How does a binder grip a surface where charged arginine and lysine side chains lie among valine and leucine on β-strands, next to a proline-rich loop? That is the problem posed by this site on a histone acetyltransferase Rv0428c-like SH3 domain-containing protein from Micrococcaceae.

The target sequence: MLNIDDLRPGDRVVLRYRLDQPAPTGHGETLTDALGEIVTVTETSVSVQTRREVVTVKRSRITHAKRVPPPPPRRARRPQQQ

The starting nanobody: EVQLVESGGGVVQPGGSLRLSCAASGFSIEDYSLYWYRQAAGIERELIAAIDIFDYTKYVDSVKGRFTISRDNSENTMYLQMNSLRAEDTGLYYCARIKFPGFIPYPDKDNLSWGQGTLVTVSS

Predicted complex (target, then binder):
């Protein structure tokens, strides 16, 4: 469990945060998660590069944060090497 | 290597209880959302309970109040306590892990790693 003040660019995290409105396509939830790498931290916001997009979250809406490991590499994939 | 091994299934009378275990190896369960699914004969596997990396839990309505998902990070094991069992709870019970760290409350089954299943039979 991370203290929100310890968030730094380059950290891979899950941020749980309050939505302005319940998710219209979900199950009415008022909290959601952003999973990915922190790219920007300001006094008022944290931006996370997710798989699809950069999500910017107001610090005041963040309820939980946890640093998470990178996903494991796929077994069928080989890195391109010289 | 990632392994999930379910145990604790068996035959029980209606109104009885069982506790299922999901022993994990190759990863730390504290870093991943974990799930219990069940599959009755002729029916697609259904999600019944989830626990996220912040220890929040979710249940489908048919098991709320009867089933409790939990985990013990020191034993690297997830549990499903099943009380007040009914005939419609009969089926194969699978534990599953999301393939990447984090939480998805209703995951795509293609993004899950599965155990082998443990059979629960509720009969008179």
């Amino acid at each position: 469990m991370l203290n929100i003040d310890d968030l730094r660019p380059g950290d891979r995290v899950v941020l749980r945060y309050r939505l302005d409105q319940p998710a219209p396509t979900g199950h009415g939830e008022t909290l959601t998660d952003a999973l990915g790498e922190i790219v920007t931290v300001t006094e008022t916001s944290v931006s996370v590069q997710t798989r699809r997009e950069v999500v910017t979250v107001k610090r005041s809406r963040i309820t939980h944060a946890k640093r998470v490991p990178p996903p494991p590499p796929r077994r069928a994939r080989r890195p391109q090497q010289q | 290597e990632v392994q999930l091994v379910e145990s604790g299934g068996g035959v029980v009378q209606p109104g009885g209880s069982l506790r299922l275990s999901c022993a994990a190896s190759g990863f730390s369960i504290e870093d991943y959302s974990l799930y219990w699914y069940r599959q009755a004969a002729g029916i697609e596997r259904e999600l019944i309970a989830a626990i996220d990396i912040f220890d929040y839990t979710k249940y489908v309505d048919s098991v709320k109040g009867r089933f409790t998902i939990s985990r013990d990070n020191s034993e690297n094991t997830m549990y499903l306590q099943m009380n007040s069992l009914r005939a419609e709870d009969t089926g194969l019970y699978y534990c599953a892990r999301i393939k990447f760290p984090g939480f998805i409350p209703y995951p795509d089954k293609d993004n899950l790693s599965w155990g082998q299943g443990t059979l629960v039979t509720v009969s008179s």

Numbering runs sequentially along each chain, not by an antibody scheme. Each round mutates the incumbent, the best binder so far. All structures and binding effects are computed, not measured, and may be mistaken.

What does D52W/Y56K/Y106L do? In CDR2, D52 forms a salt bridge with target R16 and Y56 hydrogen-bonds to target H64; in CDR3, Y106 touches target H27. The modelled interaction gets weaker, and no reliable pose emerges. Removing an acid and adding a lysine beside a basic surface may both hurt.

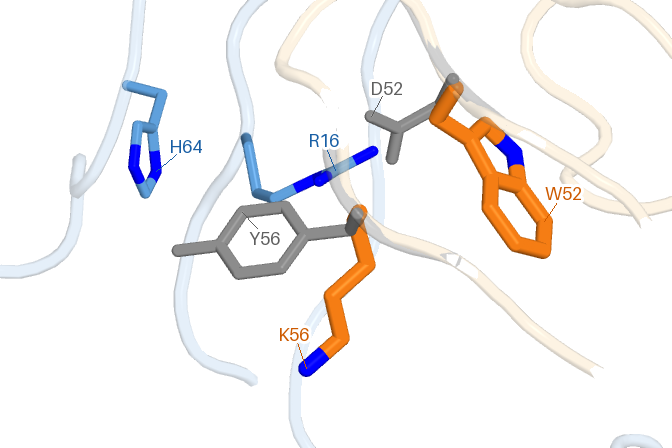
Y56K/D52W laid onto the earlier pose near target R16 and H64, with old side chains gray, new ones orange and target residues blue. In every panel, a dashed line is a polar contact in that particular model; a bond that most other predictions lack is treated as absent in the text.

How does F54Y/Y56T fare? F54 nestles among target M1, V14, R16, H64, A65 and K66, while Y56 shares target H64. The pair is predicted to weaken binding and cannot be placed confidently. The added hydroxyl may fit poorly, or threonine may be too short.

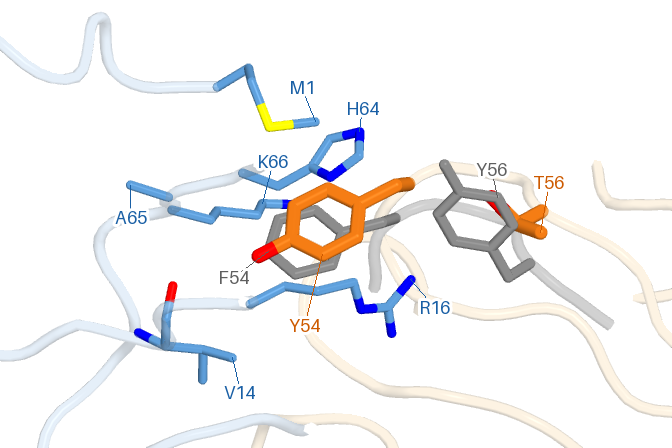
F54Y/Y56T beside target V14, R16, H64 and K66.

What about D52Q/F103N? D52 pairs with target R16, and F103 in CDR3 only grazes target R16 and D33. This variant underperforms in silico. Its pose is uncertain, but neutral glutamine cannot preserve a salt bridge, a plausible cost.

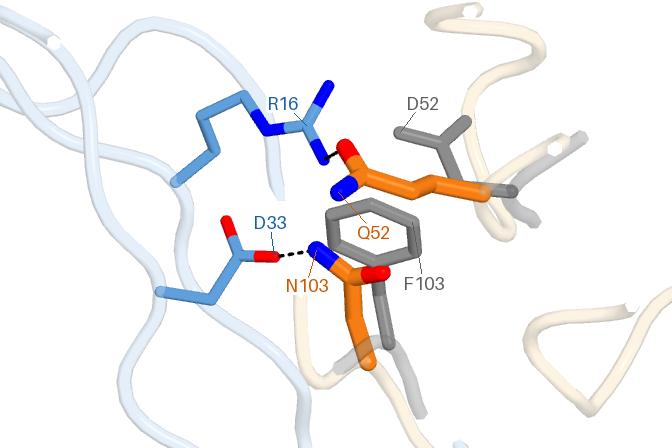
D52Q/F103N near target R16 and D33.

Can CDR3 take P101M/Y106S? P101 rests against target V68 and P69, and Y106 against target H27. The change is computed to be unfavorable, with no dependable contacts to inspect. Losing proline's rigidity may loosen the loop.

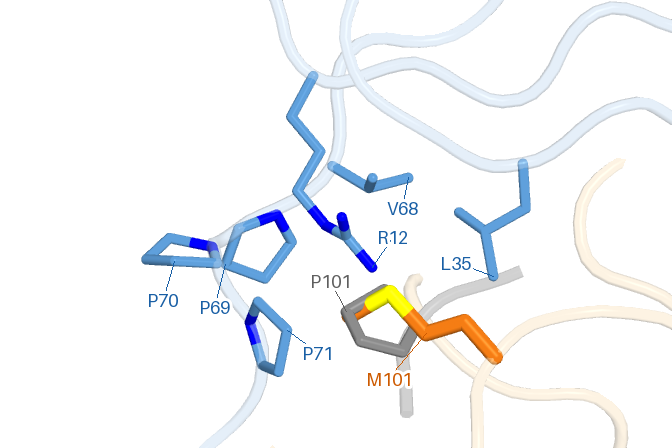
P101M near target R12, L35, V68 and P69.

What comes of Y32W/F100Y? Y32 in CDR1 has no consistent partner, while F100 touches target L35. Predicted binding is essentially unchanged, so the incumbent stays. Neither new ring holds a steady contact, and P101 loses target V68, suggesting that these lost contacts matter little.

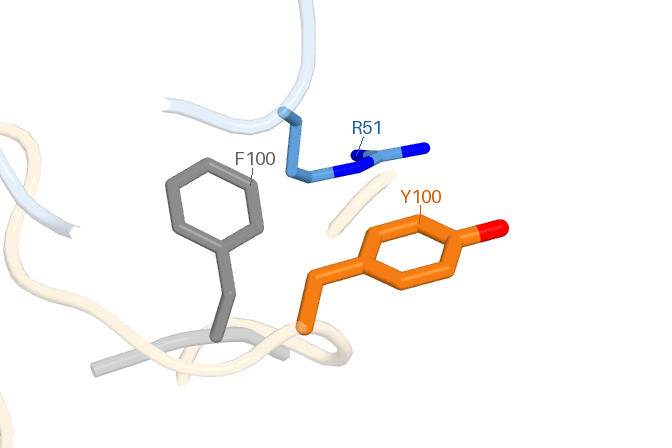
F100Y near target R51, with the old binder laid onto the new pose.

How does the site respond to D31E/F54Q/P101E? D31 in CDR1 touches target P69, F54 covers the target's strands, and P101 meets target V68 and P69. These mutations are expected to reduce affinity. The pose is unresolved, perhaps because polar side chains replace two nonpolar contacts.

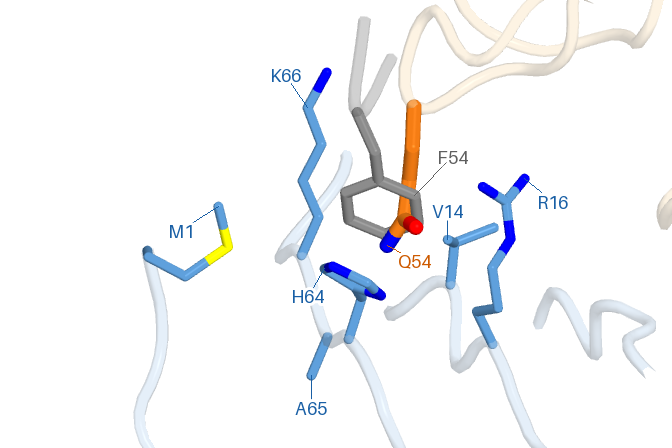
F54Q among target V14, R16, H64 and K66.

And I53Q/Y56E/Y106W? I53 in CDR2 lies against target V14 and K66, Y56 against target H64, and Y106 against target H27. The trio weakens the modelled interaction and yields no trustworthy pose. Lost nonpolar packing in CDR2 is one possible cause.

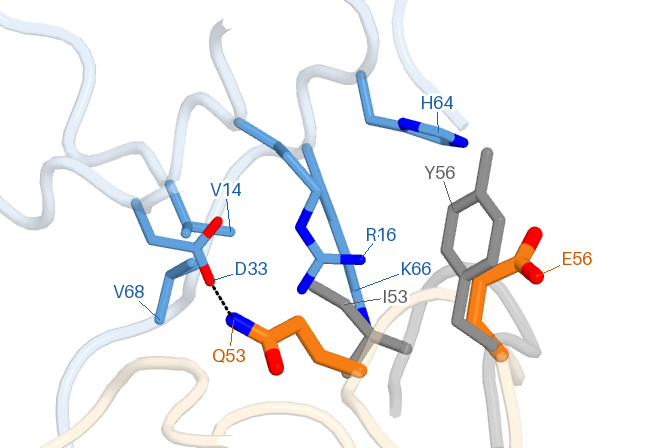
I53Q/Y56E near target V14, H64 and K66.

What happens with D52T/F54L? D52 and F54 both engage target R16, by charge and by packing respectively. Binding is predicted to weaken. No clear pose results, though threonine lacks the charge and leucine the flat face that seem to suit this arginine.

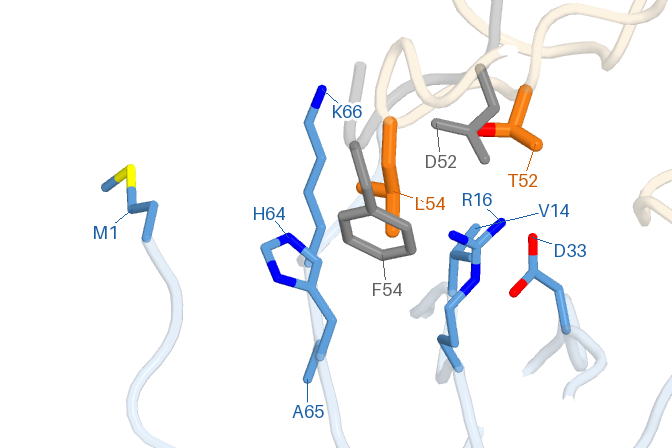
D52T/F54L beside target V14, R16, H64 and K66.

Where does F54H/P101F lead? F54 sits on the target's strands and P101 on the adjoining target loop. The combination is computed to be unfavorable, leaving the starting design as incumbent. Its placement is doubtful; histidine's polarity or phenylalanine's bulk could be responsible.

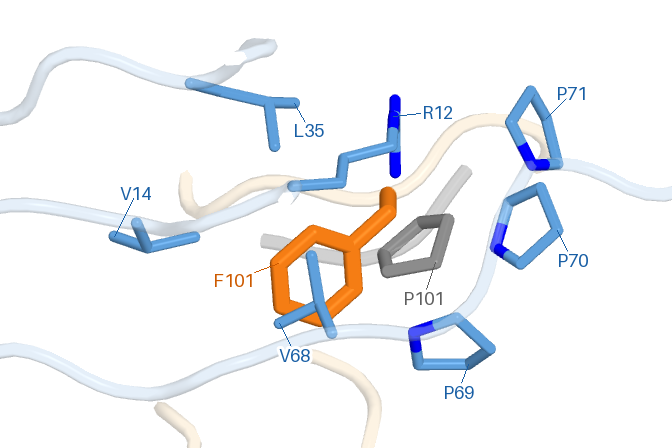
P101F laid onto the earlier pose near target R12, V68 and P69.

What does D31F do alone? D31 touches only target P69. The modelled interaction gets stronger, and this variant becomes the incumbent. F31 covers target V68 as well as P69, a nonpolar patch that probably suits a ring better than a carboxylate. Meanwhile, F54 leaves target M1 and P101 leaves target P69.

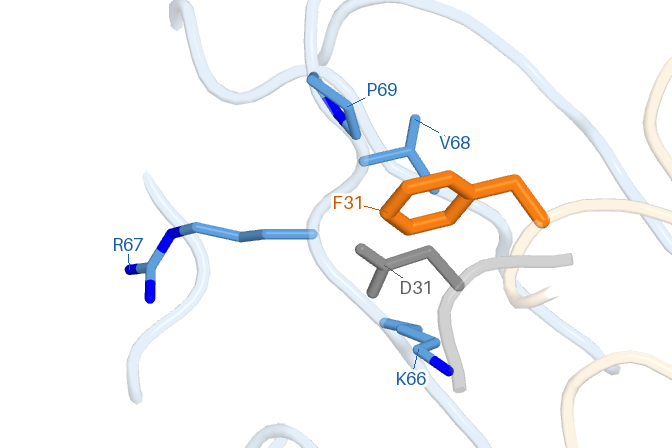
D31F beside target K66, R67, V68 and P69.

How does F31Y/F54H compare? F31 lies on target V68 and P69, and F54 spans target V14, R16 and H64 through K66. The pair is expected to reduce affinity sharply, and no convincing pose remains. Every F54 replacement so far accompanies a loss, which casts suspicion on histidine without clearing tyrosine.

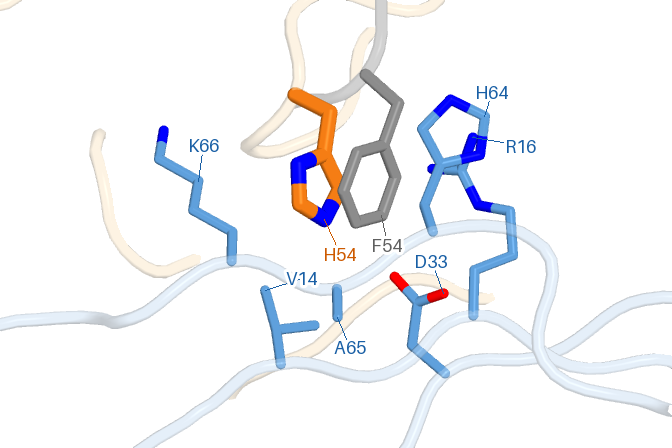
F54H among target V14, R16, H64 and K66.

What is the effect of I53H? I53 presses on target V14 and shares a backbone hydrogen bond with target K66. This single mutation is predicted to weaken binding greatly. The pose is unreliable, but a flat, polar ring probably cannot fill the space of a branched aliphatic side chain.

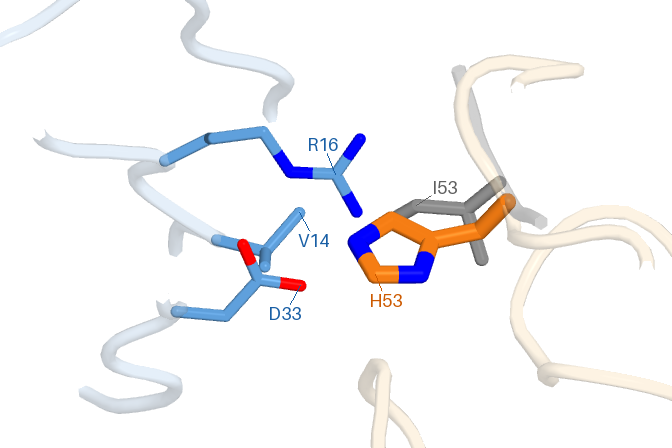
I53H near target V14, R16 and D33.

What follows from F31H/P107G? F31 contacts target V68 and P69, whereas P107 in CDR3 has no lasting contact. The variant outperforms the incumbent in silico and replaces it. H31 keeps only target P69 and G107 makes no steady contact, yet the pose shifts. F100 reaches target P71, P101 regains target P69 and adds a backbone hydrogen bond to target R12, and Y106 leaves target H27. Glycine may let CDR3 settle differently, though its effect is not isolated.

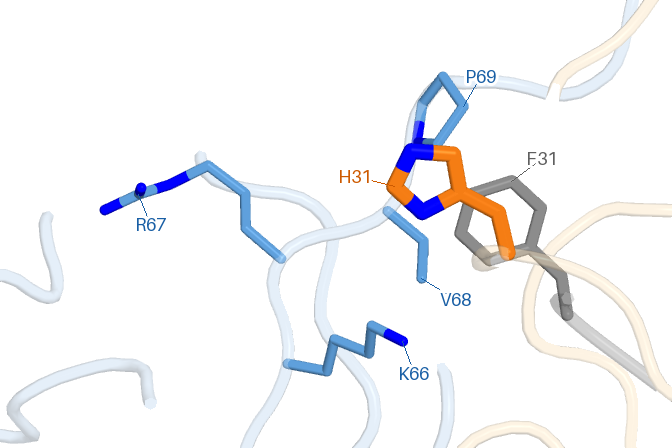
F31H beside target V68 and P69.

How does P101M behave by itself? P101 now bonds to target R12 and lies against target P69 and P71. The mutation is computed to be strongly unfavorable. M101 touches target V68 and P69, and Y106 recovers target H27, but the hydrogen bond disappears and F100 loses target P71. Proline probably holds the backbone in a useful shape.

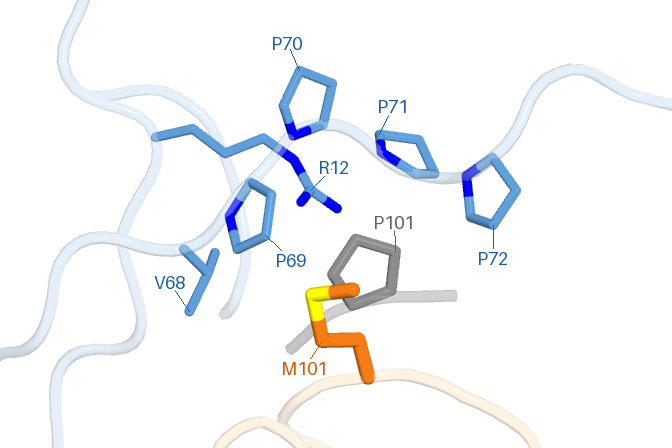
P101M near target R12, V68, P69 and P71.

What about Y56F/F100E? Y56 now simply leans on target H64, and F100 on target P71. The pair is expected to enhance affinity and is carried forward. F56 keeps target H64, while E100 forms salt bridges with target R12 and R51. The binder's framework R71 also no longer sits near the like-charged target K66. Better charge pairing is the likeliest explanation, though both mutations may contribute.

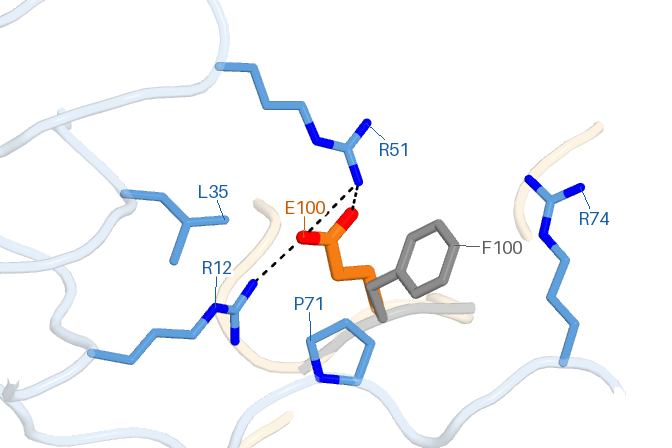
F100E near target R12, R51 and P71.

What does H31F/F103H/K109L bring? H31 touches target P69, F103 now meets target L35, and K109 in CDR3 has no regular partner. Binding is predicted to strengthen, giving a new incumbent. F31 spreads across target K66, V68 and P69, H103 merely brushes target L35, and L109 makes no stable contact. Y106 gains a hydrogen bond to target D33. Broader packing and less positive charge may both help, but their shares cannot be separated.

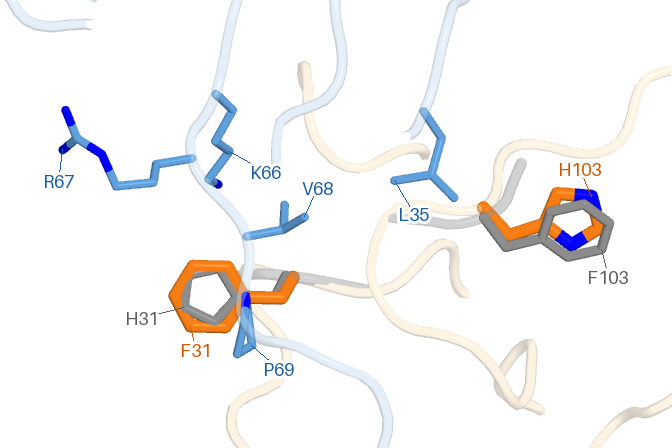
H31F/F103H near target L35, K66, V68 and P69.

This incumbent, carrying D31F/Y56F/F100E/F103H/P107G/K109L, is the best design overall and far outperforms the start in silico, with a confidently modelled interface.

Its sequence: EVQLVESGGGVVQPGGSLRLSCAASGFSIEFYSLYWYRQAAGIERELIAAIDIFDFTKYVDSVKGRFTISRDNSENTMYLQMNSLRAEDTGLYYCARIKEPGHIPYGDLDNLSWGQGTLVTVSS

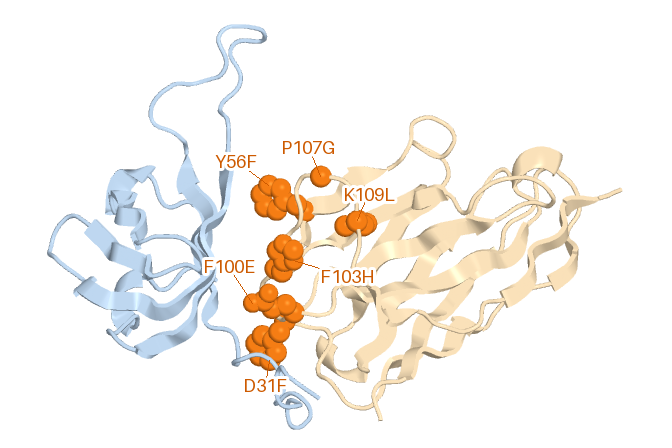
The whole final complex, with the target pale blue, the binder pale orange and side chains that differ from the start as orange spheres.

What, then, does this target want? The predictions favor nonpolar packing flanked by well-placed acids. Binder I53, F54 and F56 cover the strands around target V14, H64 and K66, while binder F31 covers target V68 and P69. D52 pairs with target R16, and E100 with target R12 and R51. P101 lies against the target's prolines and bonds through its backbone to target R12. Further hydrogen bonds link binder E30 and I53 to target K66, and Y106 to target T32 and D33.

The clearest things to avoid are histidine at binder position 53 and methionine at 101, each a large predicted loss on its own. Replacing binder D52 or F54 also looks costly, although that evidence comes only from combined mutations.